An isoleucine on a β-strand, with arginines close by, marks this site on putative gem-associated protein 7 from Aspidochirotida. The chain shown may be only one domain of that protein.

Target sequence: MNPNVNNTDQEDRAFLRRRFLQCLVAQRNEAAVFRMHNGLVVNAKFGTMDIDFLRIHVSALETPMGIVPEAIIRTRDIISFAFPSTP

Starting nanobody: QVQLQESGGGLVQAGGSLRLSCAASGSTEGIEDMGWYRQAPGKEREFVATISRGGSTYYADSVKGRFTISRDNAKNTVYLQMNSLKPEDTAVYYCAVEKALSPGSPLYALYWGQGTQVTVSS

Structure prediction before any mutation:
């Protein structure tokens, strides 16, 4: 996603959402860091976001008990997520 | 840890109906949402429907009004009743189950079935 998204009026909102989704597709299998509302910070590989925007599918989720091969992080449970390998 | 057994796929003519079933076994404590996804040849896997432990349902727009998801919590089984089937519904249908990593955890392990083929001929 372009971090320099300008202030745009409401008519451009649909374009910006499509751009965001396109950026997420490009991040498939990239390492991501999720900051959770409960204070946890978790690492996983980004997979995809469901079309309803409620679920983020990840792989290789790191936990104290080991790696979970495939997992779900609910969007309502995260504060933010980032791709450290991407500025 | 969770094993998923799908059934009910097959070949059907347009306008017909099919009912898919998926039974979860193994370490089933902590299963929350159960659902269905599908993947047509050459396309990405897409969301179809999900149902929560409490019975709340959500459907993709493309199937709303034609498909009905339900579950039997005692049997850990999710069903997809597919009516008014169209050729564009042709896909491999995958059962999916989300299991909390621990009680109250915001993190869920995702388990997939092996998929069942649904083919709708015109």
């Amino acid at each position: 996603m372009n971090p320099n998204v300008n202030n745009t009026d409401q008519e451009d909102r649909a374009f910006l959402r499509r751009r965001f989704l396109q950026c997420l597709v490009a991040q498939r299998n990239e390492a991501a860091v999720f900051r959770m509302h409960n204070g946890l910070v978790v690492n996983a590989k980004f997979g995809t976001m469901d079309i309803d925007f409620l679920r983020i599918h990840v792989s290789a989720l790191e936990t104290p008990m080991g790696i979970v091969p495939e997992a779900i992080i609910r969007t309502r449970d995260i504060i933010s997520f980032a791709f450290p390998s991407t500025p | 840890q969770v094993q998923l057994q799908e059934s009910g796929g097959g070949l059907v003519q347009a306008g017909g109906s099919l009912r898919l079933s998926c039974a979860a076994s193994g370490s089933t404590e902590g299963i929350e949402d159960m659902g269905w996804y599908r993947q047509a040849p050459g396309k990405e896997r897409e969301f179809v429907a999900t149902i929560s432990r409490g019975g709340s349902t959500y459907y993709a727009d493309s199937v709303k009004g034609r498909f009905t998801i339900s579950r039997d919590n005692a049997k850990n089984t999710v069903y997809l009743q597919m009516n008014s089937l169209k050729p564009e519904d042709t896909a491999v249908y995958y059962c999916a189950v989300e299991k909390a990593l621990s009680p109250g955890s915001p993190l869920y392990a995702l388990y997939w079935g092996q998929g069942t083929q649904v083919t709708v001929s015109s």

Residues were numbered sequentially along each chain, not by an antibody scheme. Every structure and outcome here was computed, and none was measured in an assay.

In the starting model, the binder's CDR3 ran along that strand, with backbone hydrogen bonds from Tyr108 to target Ile72 and from Leu110 to target Glu70. Binder Asp33 and Glu98 formed salt bridges with target Arg55 and Arg74, and the framework reached target Arg28, Asp50 and His57. This design was the first template, the running best on which each round was built.

Round 1 made Tyr108→Leu in CDR3, and predicted binding was about unchanged. Like the tyrosine, leucine held the backbone hydrogen bond to target Ile72 and lay against Arg74, and it added side-chain contact with Ile72. The aromatic ring appeared dispensable in this setting, but the template kept Tyr108.

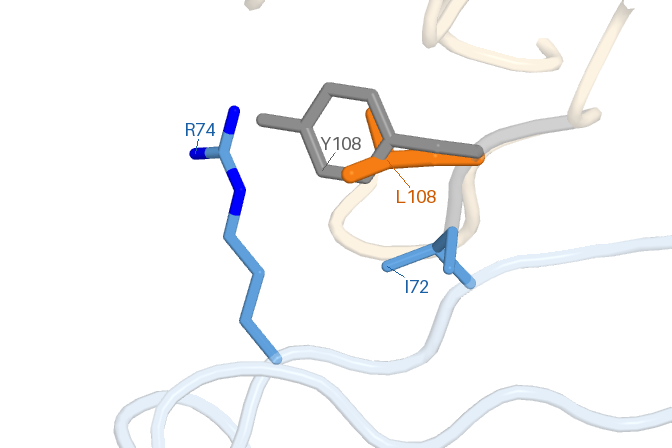
Tyr108→Leu beside target Ile72 and Arg74, with the old side chain gray, the new one orange and target residues blue. In every panel, a dashed line is a polar contact in that particular model; only those that persist from model to model count as bonds in the text.

In round 2, Leu101→His in CDR3 was predicted to bind worse. Leucine had rested on target Val68, whereas histidine made a hydrogen bond to Thr63, and binder Leu107 lost touch with target Ile73. The polar contact probably did not repay the lost hydrophobic packing, and the edit was dropped.

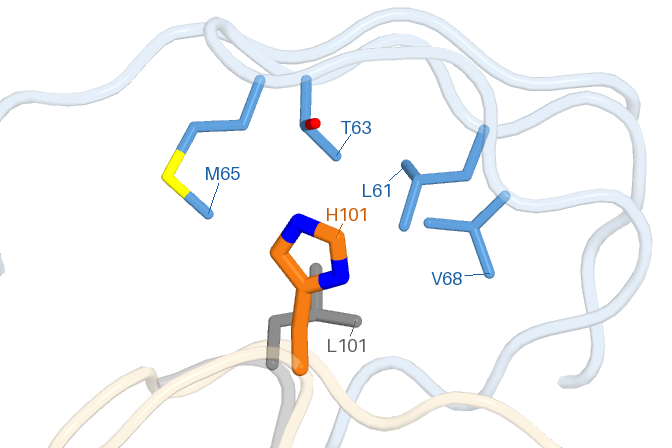
Leu101→His with target Leu61, Thr63, Met65 and Val68.

Round 3 paired Leu107→Phe with Leu110→Phe, both in CDR3, and predicted binding fell. Phe107 kept target Leu61 and gave up Ile73 for Met36, Leu40, Val42 and Thr63. Phe110 added target His57 to its contacts along the strand, but binder Trp112 lost its hydrogen bond to Glu70. The rings touched more of the target, perhaps at the cost of a close fit. Both leucines stayed.

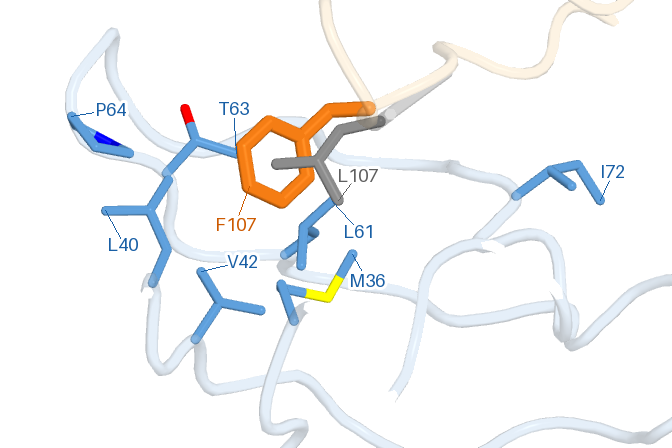
Leu107→Phe among target Met36, Leu40, Val42, Leu61 and Thr63.

Thr50→Leu in CDR2 and Leu110→Val in CDR3 made up round 4, which was predicted to bind far worse. Thr50 had sat against target Arg55, and Leu110 had covered Glu70, Ala71 and Ile72. The variant could not be placed reliably, so its contacts offered no explanation, and it was discarded.

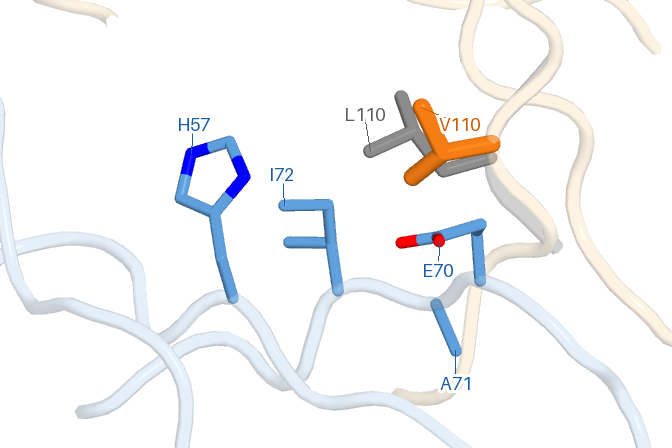
Leu110→Val near target His57, Glu70, Ala71 and Ile72.

Round 5 combined the CDR3 neighbors Tyr108→Glu and Ala109→Leu, and predicted binding dropped steeply. Tyr108 had leaned on target Arg74, while Ala109 only grazed Val68, Glu70 and Ala71. A glutamate near an arginine might seem attractive, but no dependable complex emerged to show any pairing. Neither edit was kept or could be blamed alone.

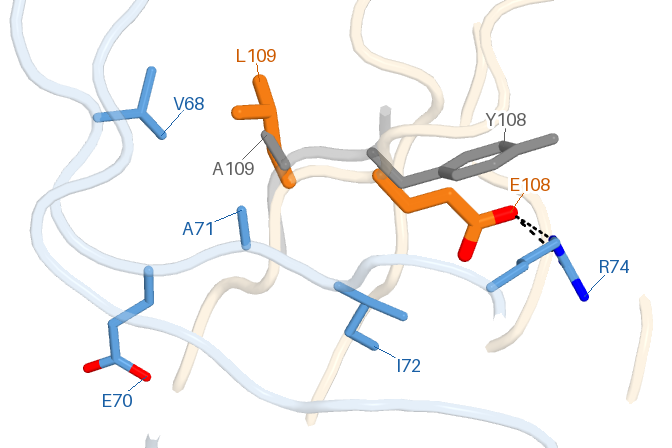
Tyr108→Glu and Ala109→Leu with target Val68, Glu70, Ala71, Ile72 and Arg74.

For round 6, Glu98→Asn in CDR3 gave a design predicted to bind better. Asparagine kept the contact with target Ile72 but gave up the salt bridges to Arg55 and Arg74. Binder Asp33 also lost its bridge to Arg74, while Tyr108 settled onto Ile72. Burying a charge costs it its water, so a shorter, neutral residue may have suited the spot beside this isoleucine. The variant became the template.

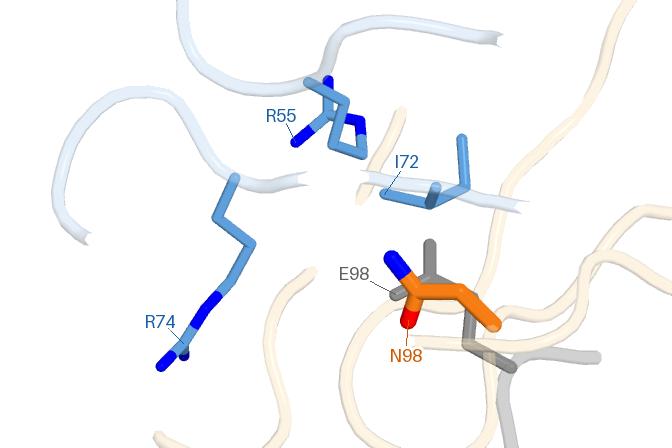
Glu98→Asn with target Arg55, Ile72 and Arg74.

Round 7 tested Thr50→Leu alone, and the design was predicted to bind far worse. In the template, this CDR2 threonine hydrogen-bonded to target Arg55, which leucine could only lie against. Binder Tyr37 lost its hold on target Asp50 and Leu110 left His57, although Pro106 gained Asn38. A larger side chain with no hydroxyl seemed to unsettle this polar patch, which might also account for round 4. Thr50 was retained.

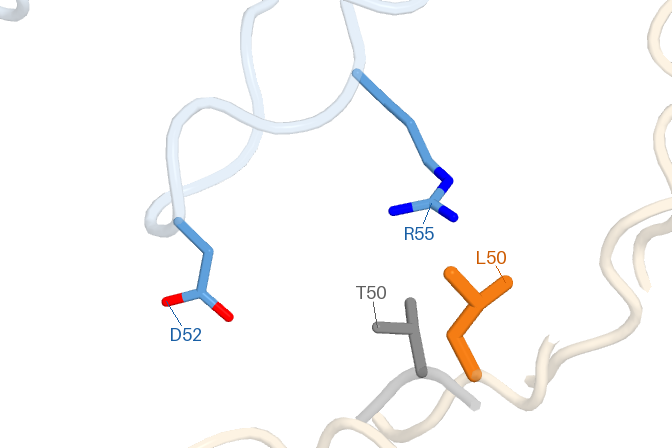
Thr50→Leu beside target Asp52 and Arg55.

With Tyr58→Asn in CDR2 and Ala109→Tyr in CDR3, round 8 improved predicted binding. Asn58 touched target Asp52 as the tyrosine had. Tyr109 reached across to target Val68, which alanine had only brushed, while binder Leu101 lost its contact there. Fuller cover of that valine was a plausible benefit, though the two edits could not be separated. Both entered the template.

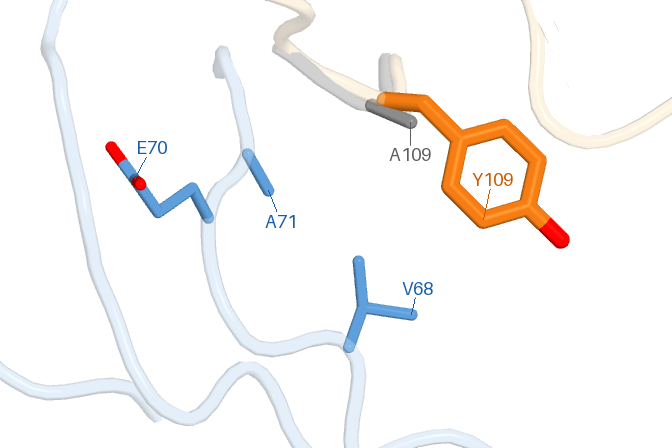
Ala109→Tyr near target Val68, Glu70 and Ala71.

Round 9 brought Asn58→Met in CDR2 and Pro106→Thr in CDR3, and the pair was predicted to bind far worse. Asn58 had met target Asp52, and Pro106 had nestled against Met36 and Asp77. Proline restrains the backbone, so its loss may have loosened the loop, but the model was too uncertain to show this. The template stood.

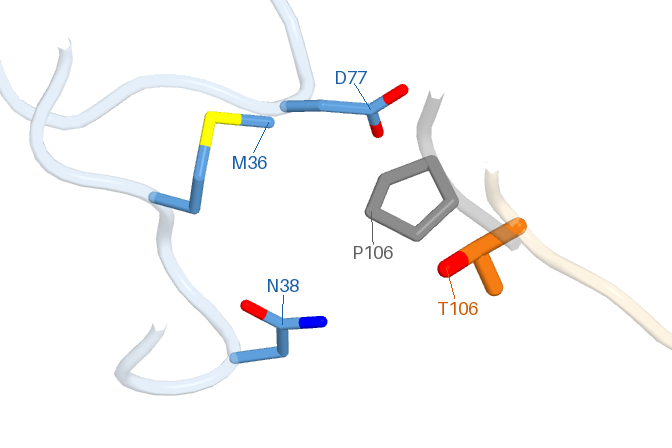
Pro106→Thr, laid onto the template's pose, with target Met36, Asn38 and Asp77.

In round 10, Asn58→Tyr and Leu110→Phe sharply weakened predicted binding. The first restored the original residue by target Asp52, and the second put a ring where leucine had fitted among His57, Glu70, Ala71 and Ile72. No trustworthy pose resulted. Suspicion leaned toward Phe110, since Tyr58 had served in earlier templates, but neither was isolated or kept.

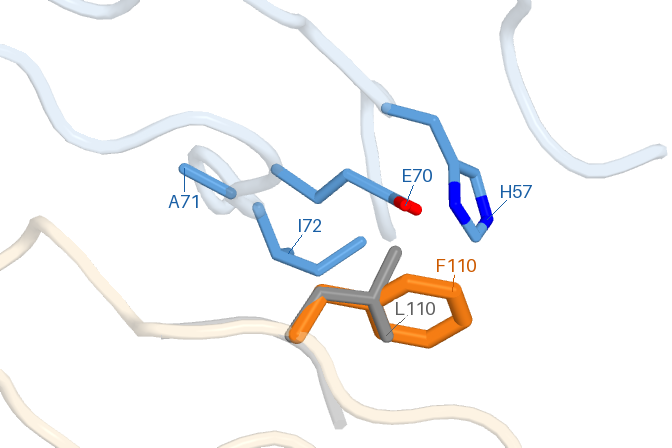
Leu110→Phe with target His57, Glu70, Ala71 and Ile72.

Tyr108→Ile, the only edit of round 11, was predicted to bind far worse. By then the tyrosine lay on target Ile72 and Arg74 and hydrogen-bonded to the arginine, besides pairing with the strand backbone. The variant found no convincing placement. Leucine had been tolerated on the first template, so either isoleucine's branching next to the backbone fitted poorly or the tyrosine had since grown more important. Tyr108 remained.

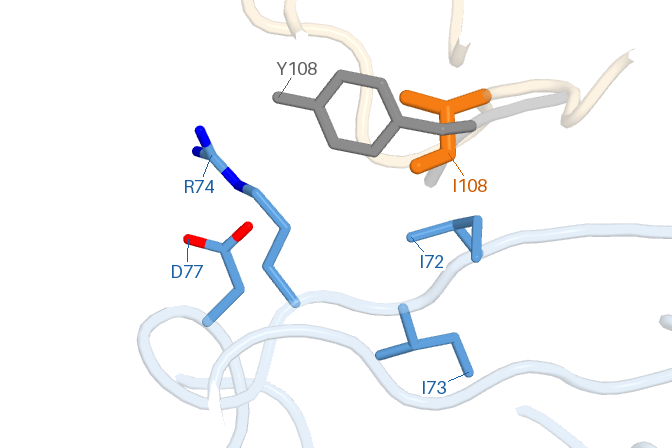
Tyr108→Ile, laid onto the template's pose, with target Ile72, Ile73, Arg74 and Asp77.

Round 12 joined Tyr109→Pro to Leu110→Ala in CDR3, with a large loss in predicted binding. Pro109 still touched target Val68. Ala110 kept the backbone bond to Glu70 but packed only against Ala71, leaving His57 and Ile72, and binder Leu107 slipped off target Ile73. Backbone pairing apparently was not enough with so little side chain, though proline may also have strained the strand. Both edits were set aside.

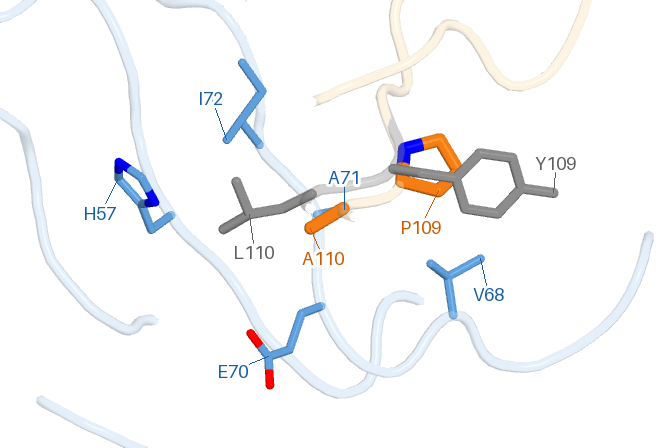
Tyr109→Pro and Leu110→Ala with target His57, Val68, Glu70, Ala71 and Ile72.

The round 13 design carried Tyr108→Lys and Leu110→Asn and was predicted to bind far worse. Both original residues had covered target Ile72. Lysine would bring a positive charge toward Arg74, and asparagine would offer little nonpolar surface, but without a credible pose these stayed conjectures. Neither edit went forward.

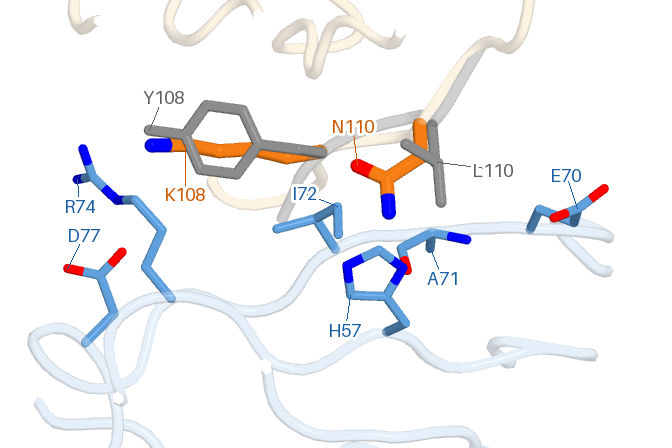
Tyr108→Lys and Leu110→Asn, laid onto the template's pose, with target His57, Glu70, Ile72 and Arg74.

Round 14 introduced Asn58→His and Leu110→Tyr, and predicted binding was much poorer. Rings replaced both the CDR2 residue beside target Asp52 and the CDR3 leucine on the Glu70 to Ile72 stretch. The complex was too uncertain to reveal which mattered, and the template was unchanged.

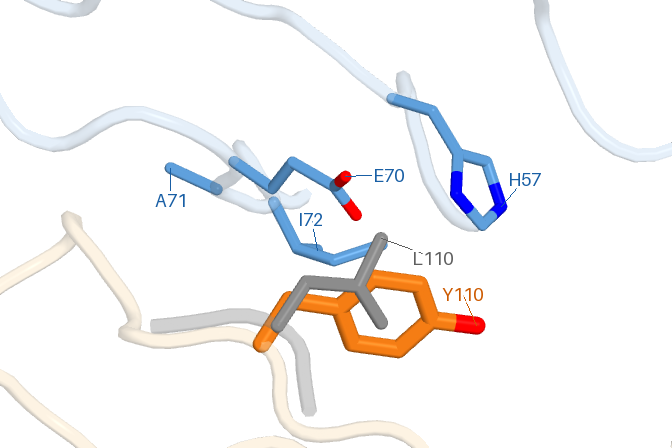
Leu110→Tyr near target His57, Glu70, Ala71 and Ile72.

Leu110→Arg, in round 15, was predicted to bind about as well as the template. Arginine kept the backbone bond to target Glu70 and the packing along Glu70, Ala71 and Ile72, but left His57 and brought its charge near Arg55. Elsewhere, binder Phe47 gained target Arg55 and Asn58 gained Leu54, while Tyr108 lost its packing on Ile72. Arginine's long, flexible stem probably stood in for leucine. With no clear gain, Leu110 stayed.

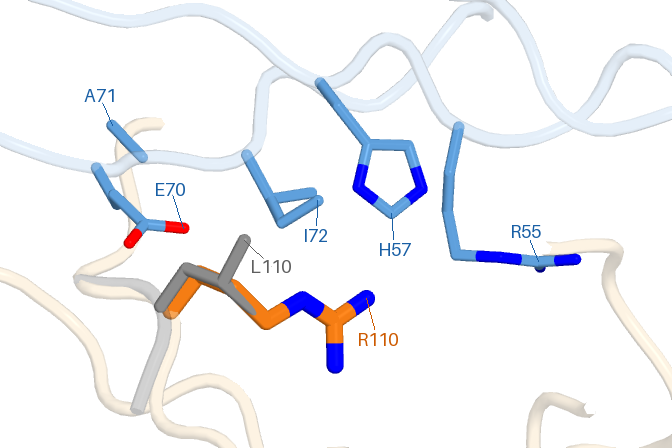
Leu110→Arg with target Arg55, His57, Glu70, Ala71 and Ile72.

Round 16 coupled Asn58→Val with Leu110→Tyr, and the result was predicted to bind far worse. Valine removed the polar side chain beside target Asp52, and tyrosine again replaced the leucine over the strand. No reliable pose was obtained and both were dropped. Every design with a ring at binder position 110 had lost ground, suggesting a poor fit there, although each carried a second edit.

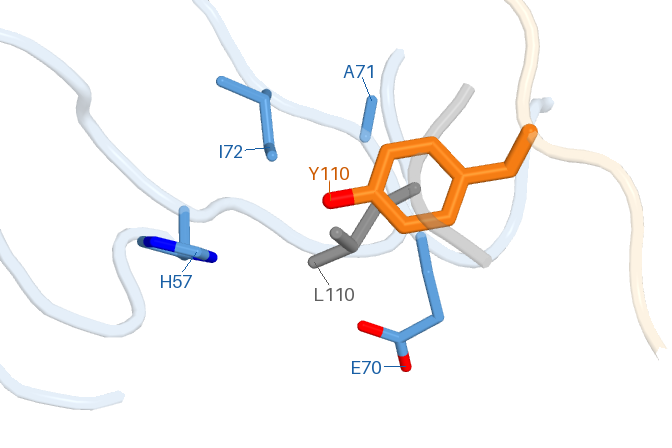
Leu110→Tyr beside target His57, Glu70, Ala71 and Ile72.

In round 17, Asp33→Glu in CDR1 and Tyr109→Arg in CDR3 were together predicted to bind better. Glu33 preserved the salt bridge to target Arg55 with a longer reach. Arg109 lay on target Val68 as tyrosine had, and binder Leu101 returned to that valine, while Phe47 lost target Ile51 and Leu110 lost His57. Shared cover of Val68 may have helped, but these contacts did not clearly explain the gain or assign it to either edit. Both were adopted.

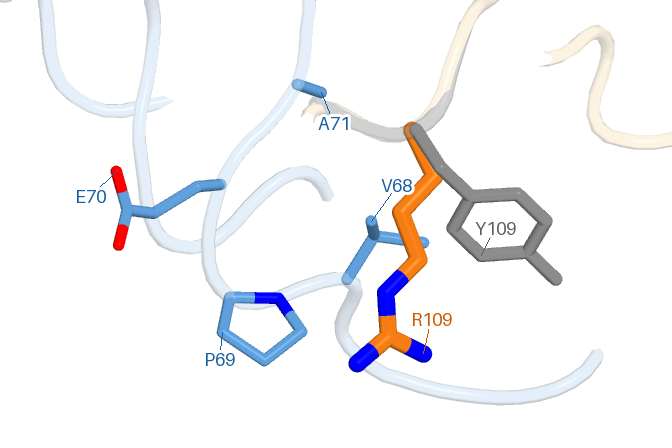
Tyr109→Arg with target Val68, Pro69, Glu70 and Ala71.

That template was the best design overall, with a confidently modelled interface, and was predicted to bind far better than the start. Its net edits were Asp33→Glu, Tyr58→Asn, Glu98→Asn and Ala109→Arg.

Final nanobody: QVQLQESGGGLVQAGGSLRLSCAASGSTEGIEEMGWYRQAPGKEREFVATISRGGSTNYADSVKGRFTISRDNAKNTVYLQMNSLKPEDTAVYYCAVNKALSPGSPLYRLYWGQGTQVTVSS

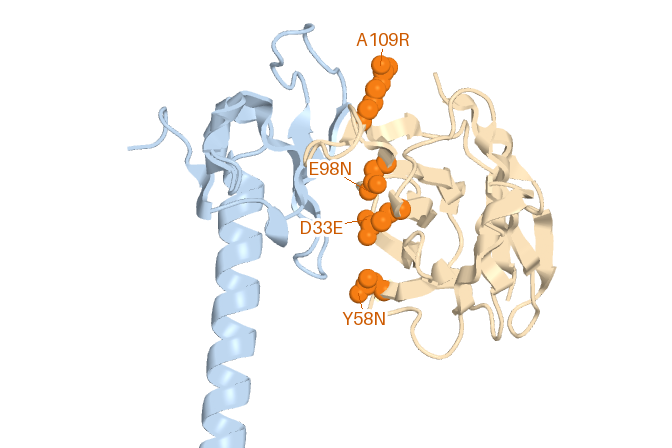
The whole final complex, with the target pale blue, the binder pale orange and the side chains that differ from the start as orange spheres.

For this target, the predictions favored a CDR3 that paired its backbone with target Glu70 and Ile72 and covered the strand with side chains. That meant tyrosine at binder position 108, with leucine comparable early on, and leucine at 110, with arginine comparable. Around them, the best design placed binder Pro106 on target Met36, Leu107 on Val42, Leu61 and Ile73, and Leu101 and a long residue at 109 on Val68. Neutral asparagine was preferred to glutamate at 98, despite the salt bridges it cost.

On the polar side, the favored design had an acid at binder position 33 and a small hydroxyl-bearing threonine at 50, both facing target Arg55, and asparagine at 58. Its framework Tyr37, Glu44 and Trp112 held target Asp50 and His57, Arg28, and Glu70, respectively. The clearest things to avoid, by prediction, were binder Leu50, His101 and Ile108. Rings or shorter side chains at 110, charges at 108 and loss of Pro106 also looked unfavorable, though only on the evidence of paired edits.